# Design review: a minibinder against a YbjN domain-containing protein

Target, a YbjN domain-containing protein from Eubacteriales (possibly a single domain of it): MEESMDTIGKKIRDLEQLKKELEELDLAAEVLTPGRLAEDATLLVCLPSVDEVPDDLDDIESEDLHLASGMLVDLDDTGKSLARYLIFYSQIRVKLENPDEQRILKMVNFMNRTSRVGHYFYGPAEEGQEPLVQYRATVTGVSGEPFDAGVVADTILEMGMGYDLMKEMLLKECTK

Starting minibinder, 64 residues: MLLKKYKDKKGSKSYWELYKEAMKTDKEFQDFYKKIKKMLKGVGKGENPELIKIVIENIKFLGR

Predicted complex (target, then binder):
Amino acid sequence: MEESMDTIGKKIRDLEQLKKELEELDLAAEVLTPGRLAEDATLLVCLPSVDEVPDDLDDIESEDLHLASGMLVDLDDTGKSLARYLIFYSQIRVKLENPDEQRILKMVNFMNRTSRVGHYFYGPAEEGQEPLVQYRATVTGVSGEPFDAGVVADTILEMGMGYDLMKEMLLKECTK
Amino acid sequence: MLLKKYKDKKGSKSYWELYKEAMKTDKEFQDFYKKIKKMLKGVGKGENPELIKIVIENIKFLGR
Repeated sequence: MEESMDTIGKKIRDLEQLKKELEELDLAAEVLTPGRLAEDATLLVCLPSVDEVPDDLDDIESEDLHLASGMLVDLDDTGKSLARYLIFYSQIRVKLENPDEQRILKMVNFMNRTSRVGHYFYGPAEEGQEPLVQYRATVTGVSGEPFDAGVVADTILEMGMGYDLMKEMLLKECTK
Repeated sequence: MLLKKYKDKKGSKSYWELYKEAMKTDKEFQDFYKKIKKMLKGVGKGENPELIKIVIENIKFLGR
């Protein structure tokens, strides 16, 4: 309704401002409005993590990009909660030849014990799908205030490192 | 790219430091990242159908 549209409009404005500030910090970001691609306003970012730069940039495939999607979460609509969240979600996209659940869970546990930012988990992203390692990180902000772009950028860079490390570990252990 | 640089420095520099250095001094990294920025802007415009498919999958599982 009108209240829901005003709330969505506010999320879009907040994410557009954050996108602008992240781009000023040389990070790639894009805001997706609710519709064909997403049910809610979404901040799409490319984690600064890639193994090799191809000789021909036209050969970059979408699968080579390490992406994360961010969504604003408000705890209530009454304004009583002081915190709001920006939650990033990423899938560690890697083809594994002989995945072993126990071995992967040990790797996930190791990364969770050593990670400063976010957490990893292994399972199907949707019911009936093949399991994969997923990565979620939450930035805490103040309700009614914009997120600090520097803090968000730091989170994105830490996620990039975490993505790279998790992917490398999986490739070394699960493709023999 | 950053993981290789990180390992070469044996962890003496953060990813943030390496990113900033690469964006200032590494033309190959700069050109690559400019291409990535264009690809992302294309998604916002409804372009890059293969990337859009990946984005849709990623968004569906956000925040559970």

The site is broad. Binder helices 1 and 2 lie against the target helix carrying L157 and M161. Helix 3 runs past target A28, L44 and C46 and along the target's acidic V50–I60 loop, while helix 4 reaches the strands around target Y89.

All structures and binding effects here are computed, and none has been measured. Residues belong to the binder unless marked as the target's.

## Y19V

Y19 in helix 2 hydrogen-bonds to the backbone of target D26 and rests against target L27, P48 and L157. The swap to valine ranks worse than the start and is dropped. V19 only grazes target L157, so it is probably too short to fill the ring's space.

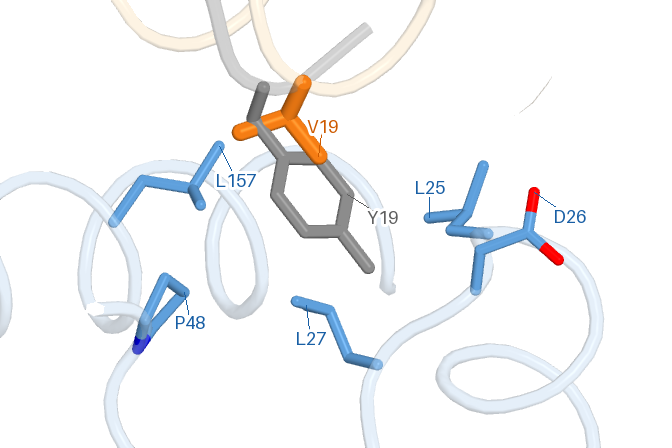
Y19V near target D26, L27, P48 and L157, with the old side chain gray, the new one orange and target residues blue. Throughout, dashed lines are the polar contacts of just the one model drawn; the description keeps to bonds found in a majority of the models.

## N58I

N58 in helix 4 lies against target Y89. With isoleucine, predicted binding is essentially unchanged, and the start remains the current lead. I58 also reaches target L67, S69 and Q91, but the salt bridge from E57 to target R93 disappears, perhaps offsetting the added packing.

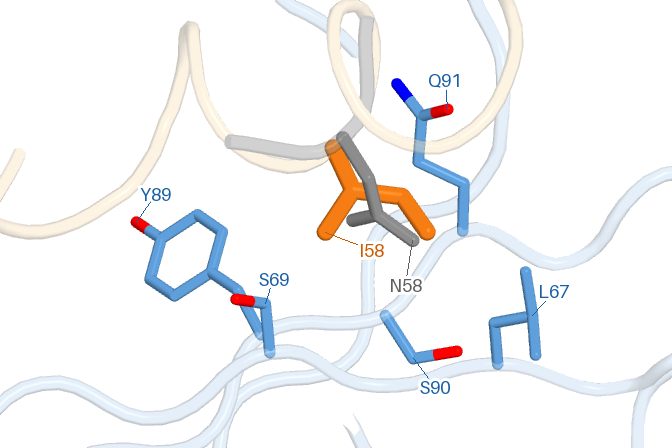
N58I beside target L67, S69, Y89 and Q91.

## I56E + N58I + G63S

In helix 4, I56 touches target L37, N58 meets target Y89, and G63 skims target R136. This variant ranks about the same and is set aside. E56 still reaches target L37, I58 spreads across the target strands, and S63 finds no lasting partner. Again, broader contact at position 58 brings no evident benefit.

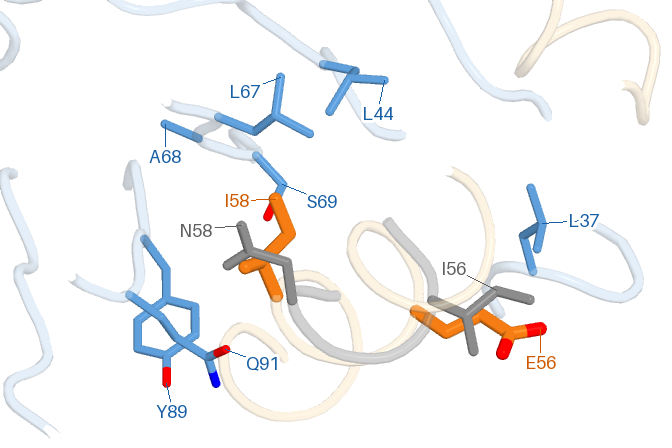
N58I and I56E with target L37, L67, S69 and Y89.

## W16L + I52E + F61G

W16 in helix 2 contacts target L157. In helix 4, I52 brushes target R36 and L37, and F61 lies against target Y89, A125 and E126. Together the swaps are predicted to boost binding, and the variant becomes the current lead.

L16 adds target A153, E52 forms a salt bridge with target R36, and the G61 backbone hydrogen-bonds to target R136. Shedding bulky rings may let the helices settle better, though this variant cannot separate the three effects.

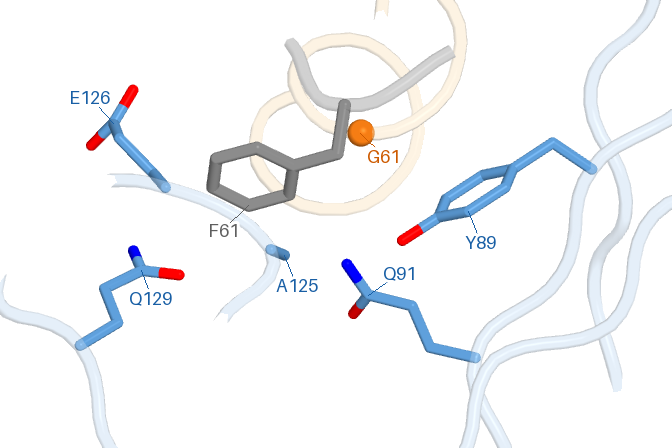
F61G near target Y89, A125 and E126.

## D31S

D31 in helix 3 makes only glancing contact with target L57. Serine leaves predicted binding unchanged and is not adopted. S31 is just as peripheral, which suggests that the charge here matters little.

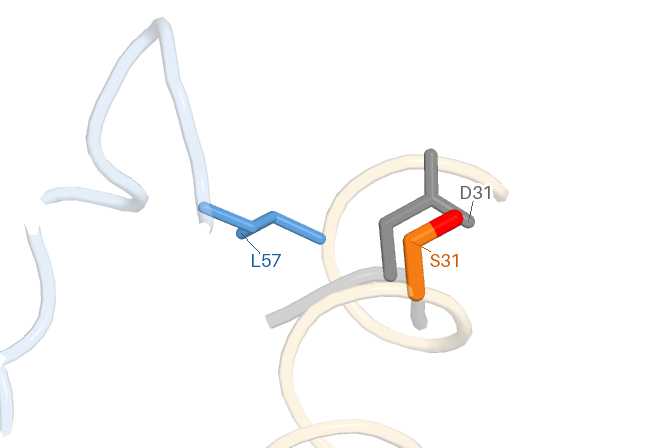
D31S next to target L57.

## F32K + E50D + V55L

F32 in helix 3 nestles among target V50, V53, L57 and I60. In helix 4, E50 grazes target S62 and V55 touches target L44. Predicted binding is reduced, so the current lead stands.

K32 forms a salt bridge with target D55 but gives up target V50 and I60. D50 stays marginal, and L55 adds target L67. An exposed charge pair may be poor compensation for the ring's hydrophobic packing.

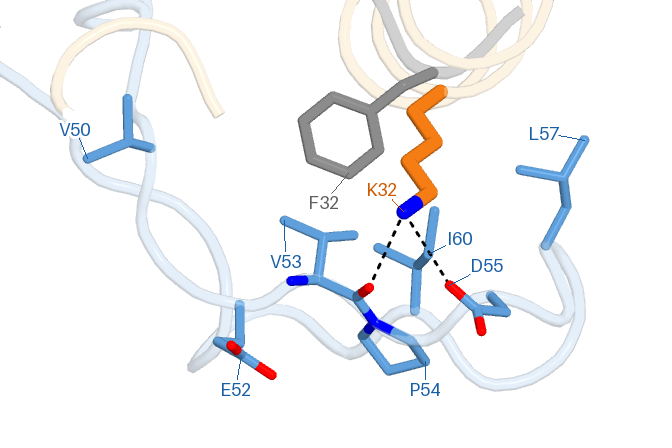
F32K among target V50, V53, D55, L57 and I60.

## I36G + L40R + E52S

In helix 3, I36 contacts target C46 and L65, and L40 sits against target A28, A29, L44 and V45. E52 in helix 4 pairs with target R36. The variant ranks far worse and is discarded.

The binder cannot be placed reliably, so its new contacts are unknown. Glycine could loosen the helix, and arginine brings charge to a largely nonpolar patch.

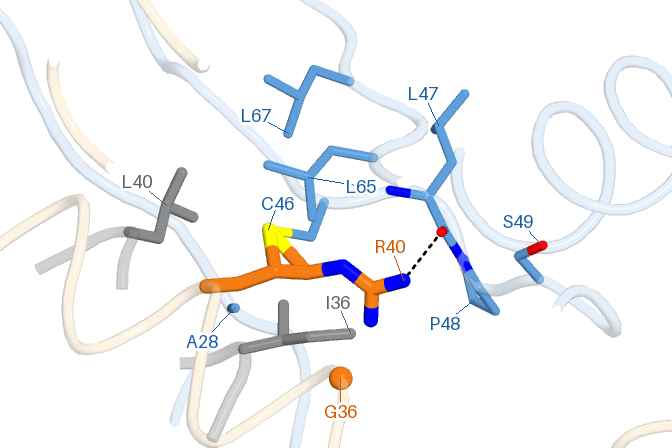
L40R and I36G with target A28, C46 and L65.

## Y15L + F29Y + G44A

Y15 in helix 2 touches target E158 and M161. In helix 3, F29 has no consistent partner, and G44 skims target R36 and L37. Predicted binding is improved, and all three swaps carry forward.

L15 now meets target L157, Y29 reaches target V53, and A44 touches target E30. L2 also gains a backbone hydrogen bond with target V50. Leucine may fit the target helix better and alanine may steady helix 3, but neither is tested alone.

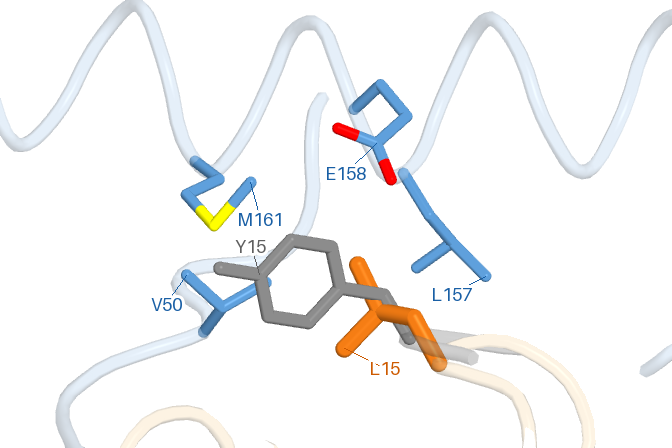
Y15L beside target L157, E158 and M161.

## E52I

E52 in helix 4 holds its salt bridge with target R36 and touches target L37. Restoring the original isoleucine ranks better, making this the current lead.

I52 has only faint contact with either residue, so the local contacts do not explain the gain, although G61 regains its bond to target R136. The earlier benefit of W16L + I52E + F61G therefore probably comes from one or both of its other swaps.

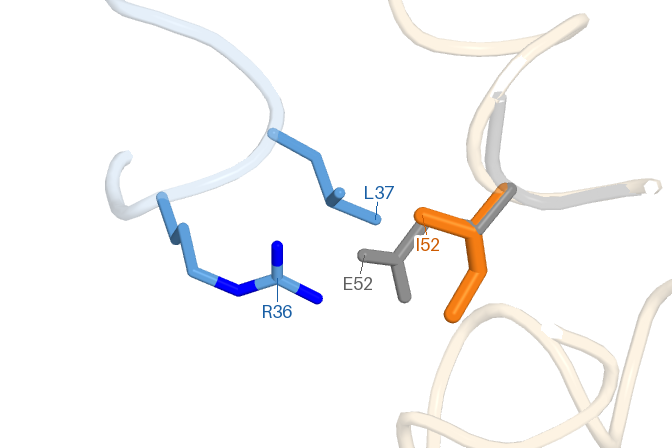
E52I near target R36 and L37.

## M1L + L15I + F32L

The N-terminal M1 brushes target V50, D51 and E52. L15 lies along target L157, E158 and M161, and F32 contacts target V53, P54, L57 and I60. This variant is predicted to bind more weakly and is dropped.

L1 settles on target V50, I15 loses target E158, and L32 hardly reaches the target loop. Position 32 may need the ring's breadth as well as its hydrophobicity.

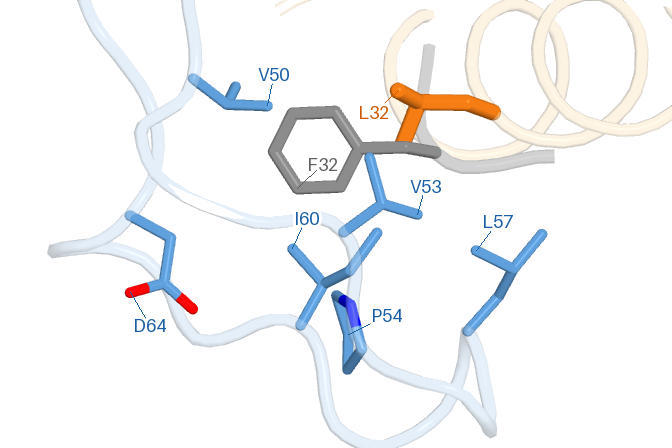
F32L facing target V53, P54, L57 and I60.

## M23V + D31E + L62G

M23 in helix 2 grazes target D26, and D31 grazes target L57. L62 in helix 4 is seated against target S69, G70, M71, I87 and Y89. The swaps are predicted to diminish binding and are not kept.

V23 contacts target D26 and E31 remains peripheral, while G62 retains only slight contact with target Y89. Vacating the leucine's hydrophobic seat is the likeliest cost.

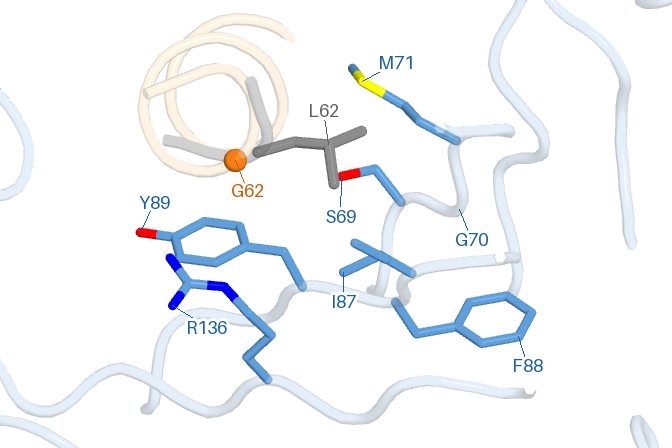
L62G over target S69, M71, I87 and Y89.

## E28Y

E28 in helix 3 sits near target D55, another negative charge. Tyrosine ranks worse, so glutamate stays.

Y28 hydrogen-bonds to the backbone of target P54 and touches target D55 and L57. However, Y29 loses its bond to the backbone of target S49, and F32 loses target P54. The new ring may disturb its neighbors' hold on the loop.

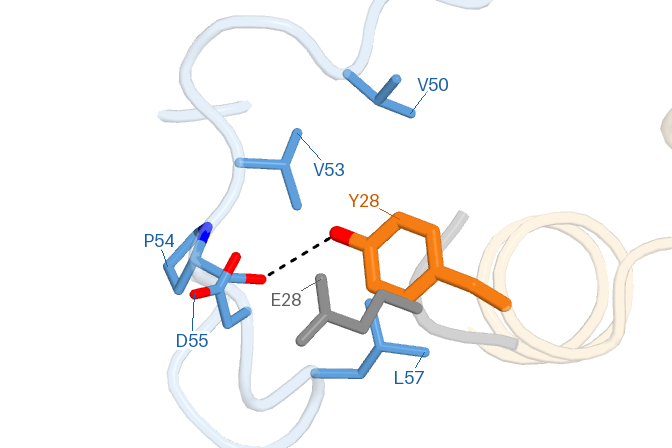
E28Y beside target P54, D55 and L57.

## L40R

In the current lead, L40 rests on target A28 and L44. With arginine as the only swap, predicted binding is greatly reduced, and leucine is retained.

R40 forms a salt bridge with target E30 and hydrogen-bonds to the backbone of target A29. Farther along helix 3, Y29 loses target S49 and V53, and Y33 loses target C46. Accommodating a long, charged side chain probably costs more than its new bonds return.

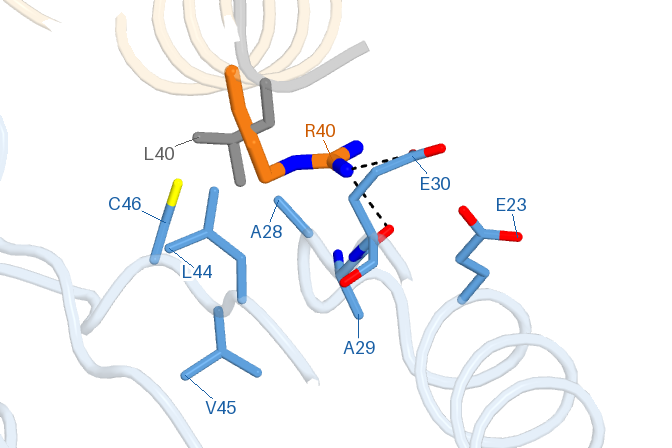
L40R among target A28, A29, E30 and L44.

## F32I + L40I + I54V

F32 spans the target loop from V53 to I60, L40 touches target A28 and L44, and I54 in helix 4 meets target S62 and R93. The combination ranks worse and is set aside.

I32 keeps only target V53, I40 trades target A28 for target E30, and V54 preserves its partners. All remain hydrophobic, so side-chain shape in helix 3 is a plausible cause.

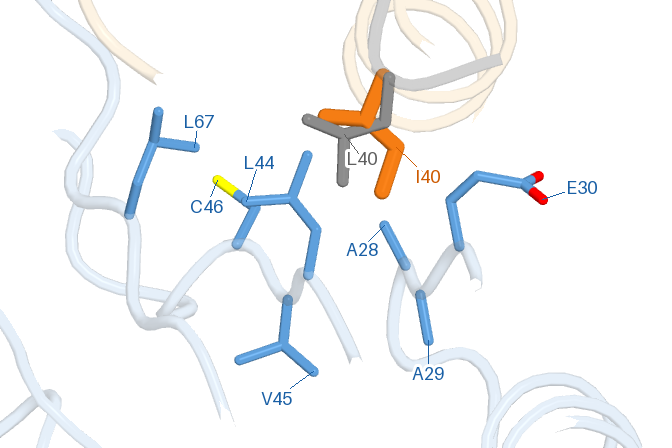
L40I with target A28, E30 and L44.

## Y29F + K35I + G63R

Y29 hydrogen-bonds to the backbone of target S49 and touches target V53. K35, also in helix 3, lies along target L57 and I60 and bonds to the former's backbone. G63 skims target M71. Predicted binding is reduced, and none of the swaps is kept.

F29 has no stable contact, I35 keeps the packing without the hydrogen bond, and R63 bonds to the backbone of target D40. The lost polar links to the loop may outweigh that addition.

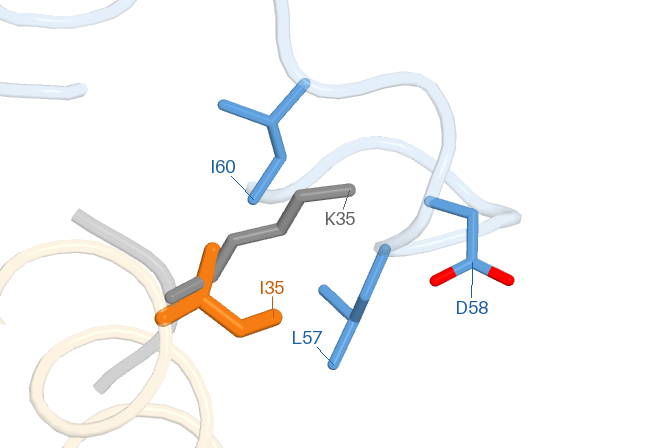
K35I near target L57, D58 and I60.

## Y29L

This swap alone replaces the tyrosine that links helix 3 to target S49 and V53. The variant is predicted to bind more weakly, so Y29 stays. Like phenylalanine, leucine makes no lasting target contact, suggesting that the hydroxyl-bearing ring is what engages the loop.

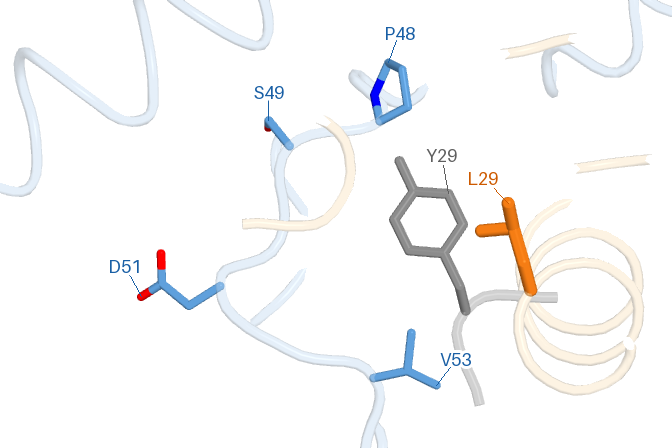
Y29L near target S49 and V53.

## Y19W + Y33N + V43M

Y19 sits among target D26, L27, P48 and L157. In helix 3, Y33 touches target C46, P48 and V53 and bonds to the backbone of target S49, while V43 brushes target L37 and L44. The variant ranks worse and is dropped.

The binder shifts on the target. W19 keeps similar packing, M43 reaches target S62 and L67, and N33 only bonds to the backbone of target D26. Losing the Y33 ring may matter most, though the shift blurs the attribution.

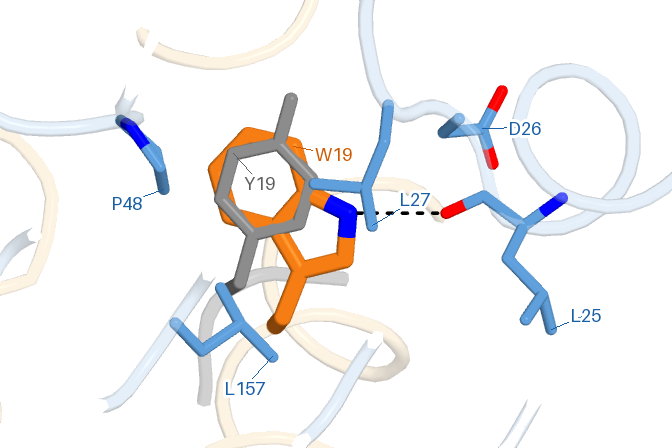
Y19W among target L25, D26, L27, P48 and L157.

## Y19F

Phenylalanine removes the hydroxyl of Y19, which hydrogen-bonds to the backbone of target D26. Predicted binding is about unchanged, and the current lead keeps tyrosine. F19 loses the bond but preserves all the packing. Set beside Y19V, this suggests that the ring matters more than the hydroxyl.

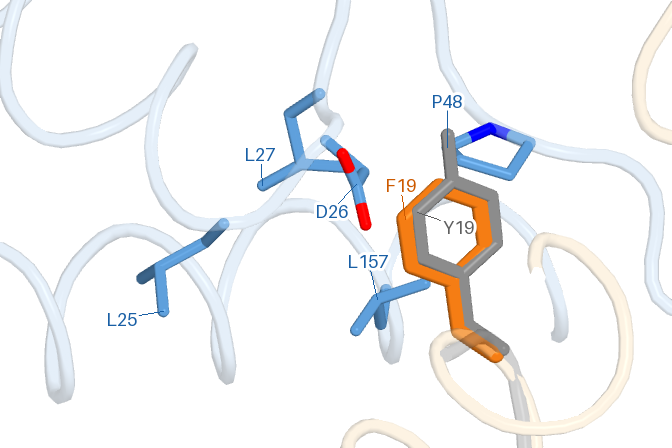
Y19F with target D26, L27, P48 and L157.

## Y19F + F32E + K60M

Y19 occupies its niche by target L27 and P48, and F32 holds the target loop's nonpolar residues. K60 in helix 4 forms a salt bridge with target E126. The variant is predicted to bind far more weakly and is discarded.

F19 loses target P48, E32 only skims target E52 and V53, and M60 has no regular partner. Since Y19F alone is neutral, the likelier causes are a negative charge facing an acidic loop and the lost salt bridge.

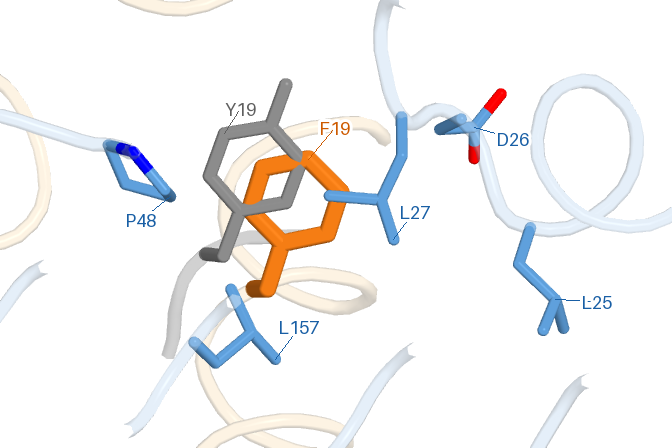
Y19F beside target L25, D26, L27, P48 and L157.

## The final design

The best design comes from the E52I variant and ranks far better than the start, with a confidently predicted interface. Its net swaps are Y15L + W16L + F29Y + G44A + F61G.

Final sequence: MLLKKYKDKKGSKSLLELYKEAMKTDKEYQDFYKKIKKMLKGVAKGENPELIKIVIENIKGLGR

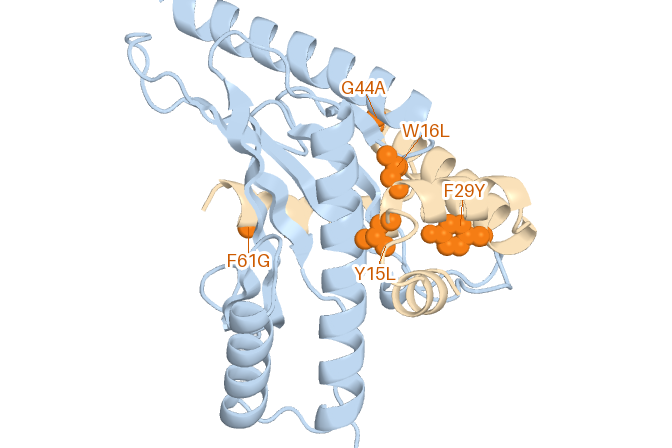
The final complex, with the target pale blue, the binder pale orange and side chains that differ from the start as orange spheres.

## What this target wants

The predictions favor a closely fitted helix 3. Single swaps support leucine at 40, against target A28 and L44, and tyrosine at 29, bonded to the backbone of target S49. Combined swaps suggest keeping the aromatic F32 and Y33 against the target's nonpolar P48, V53, L57 and I60.

In helix 2, the predictions favor tyrosine or phenylalanine at 19. In helix 4, L62 appears to anchor the binder near target M71 and Y89, and K60 may help by pairing with target E126. Leucines at 15 and 16, alanine at 44 and glycine at 61 are favored only as parts of combinations, while isoleucine outranks glutamate at 52.

The predictions argue against arginine at 40, tyrosine at 28 and valine at 19. Less directly, they disfavor charged or smaller residues at 32 and glycine at 36 or 62. A new salt bridge or hydrogen bond is a poor guide here when it comes at the expense of well-fitted hydrophobic packing.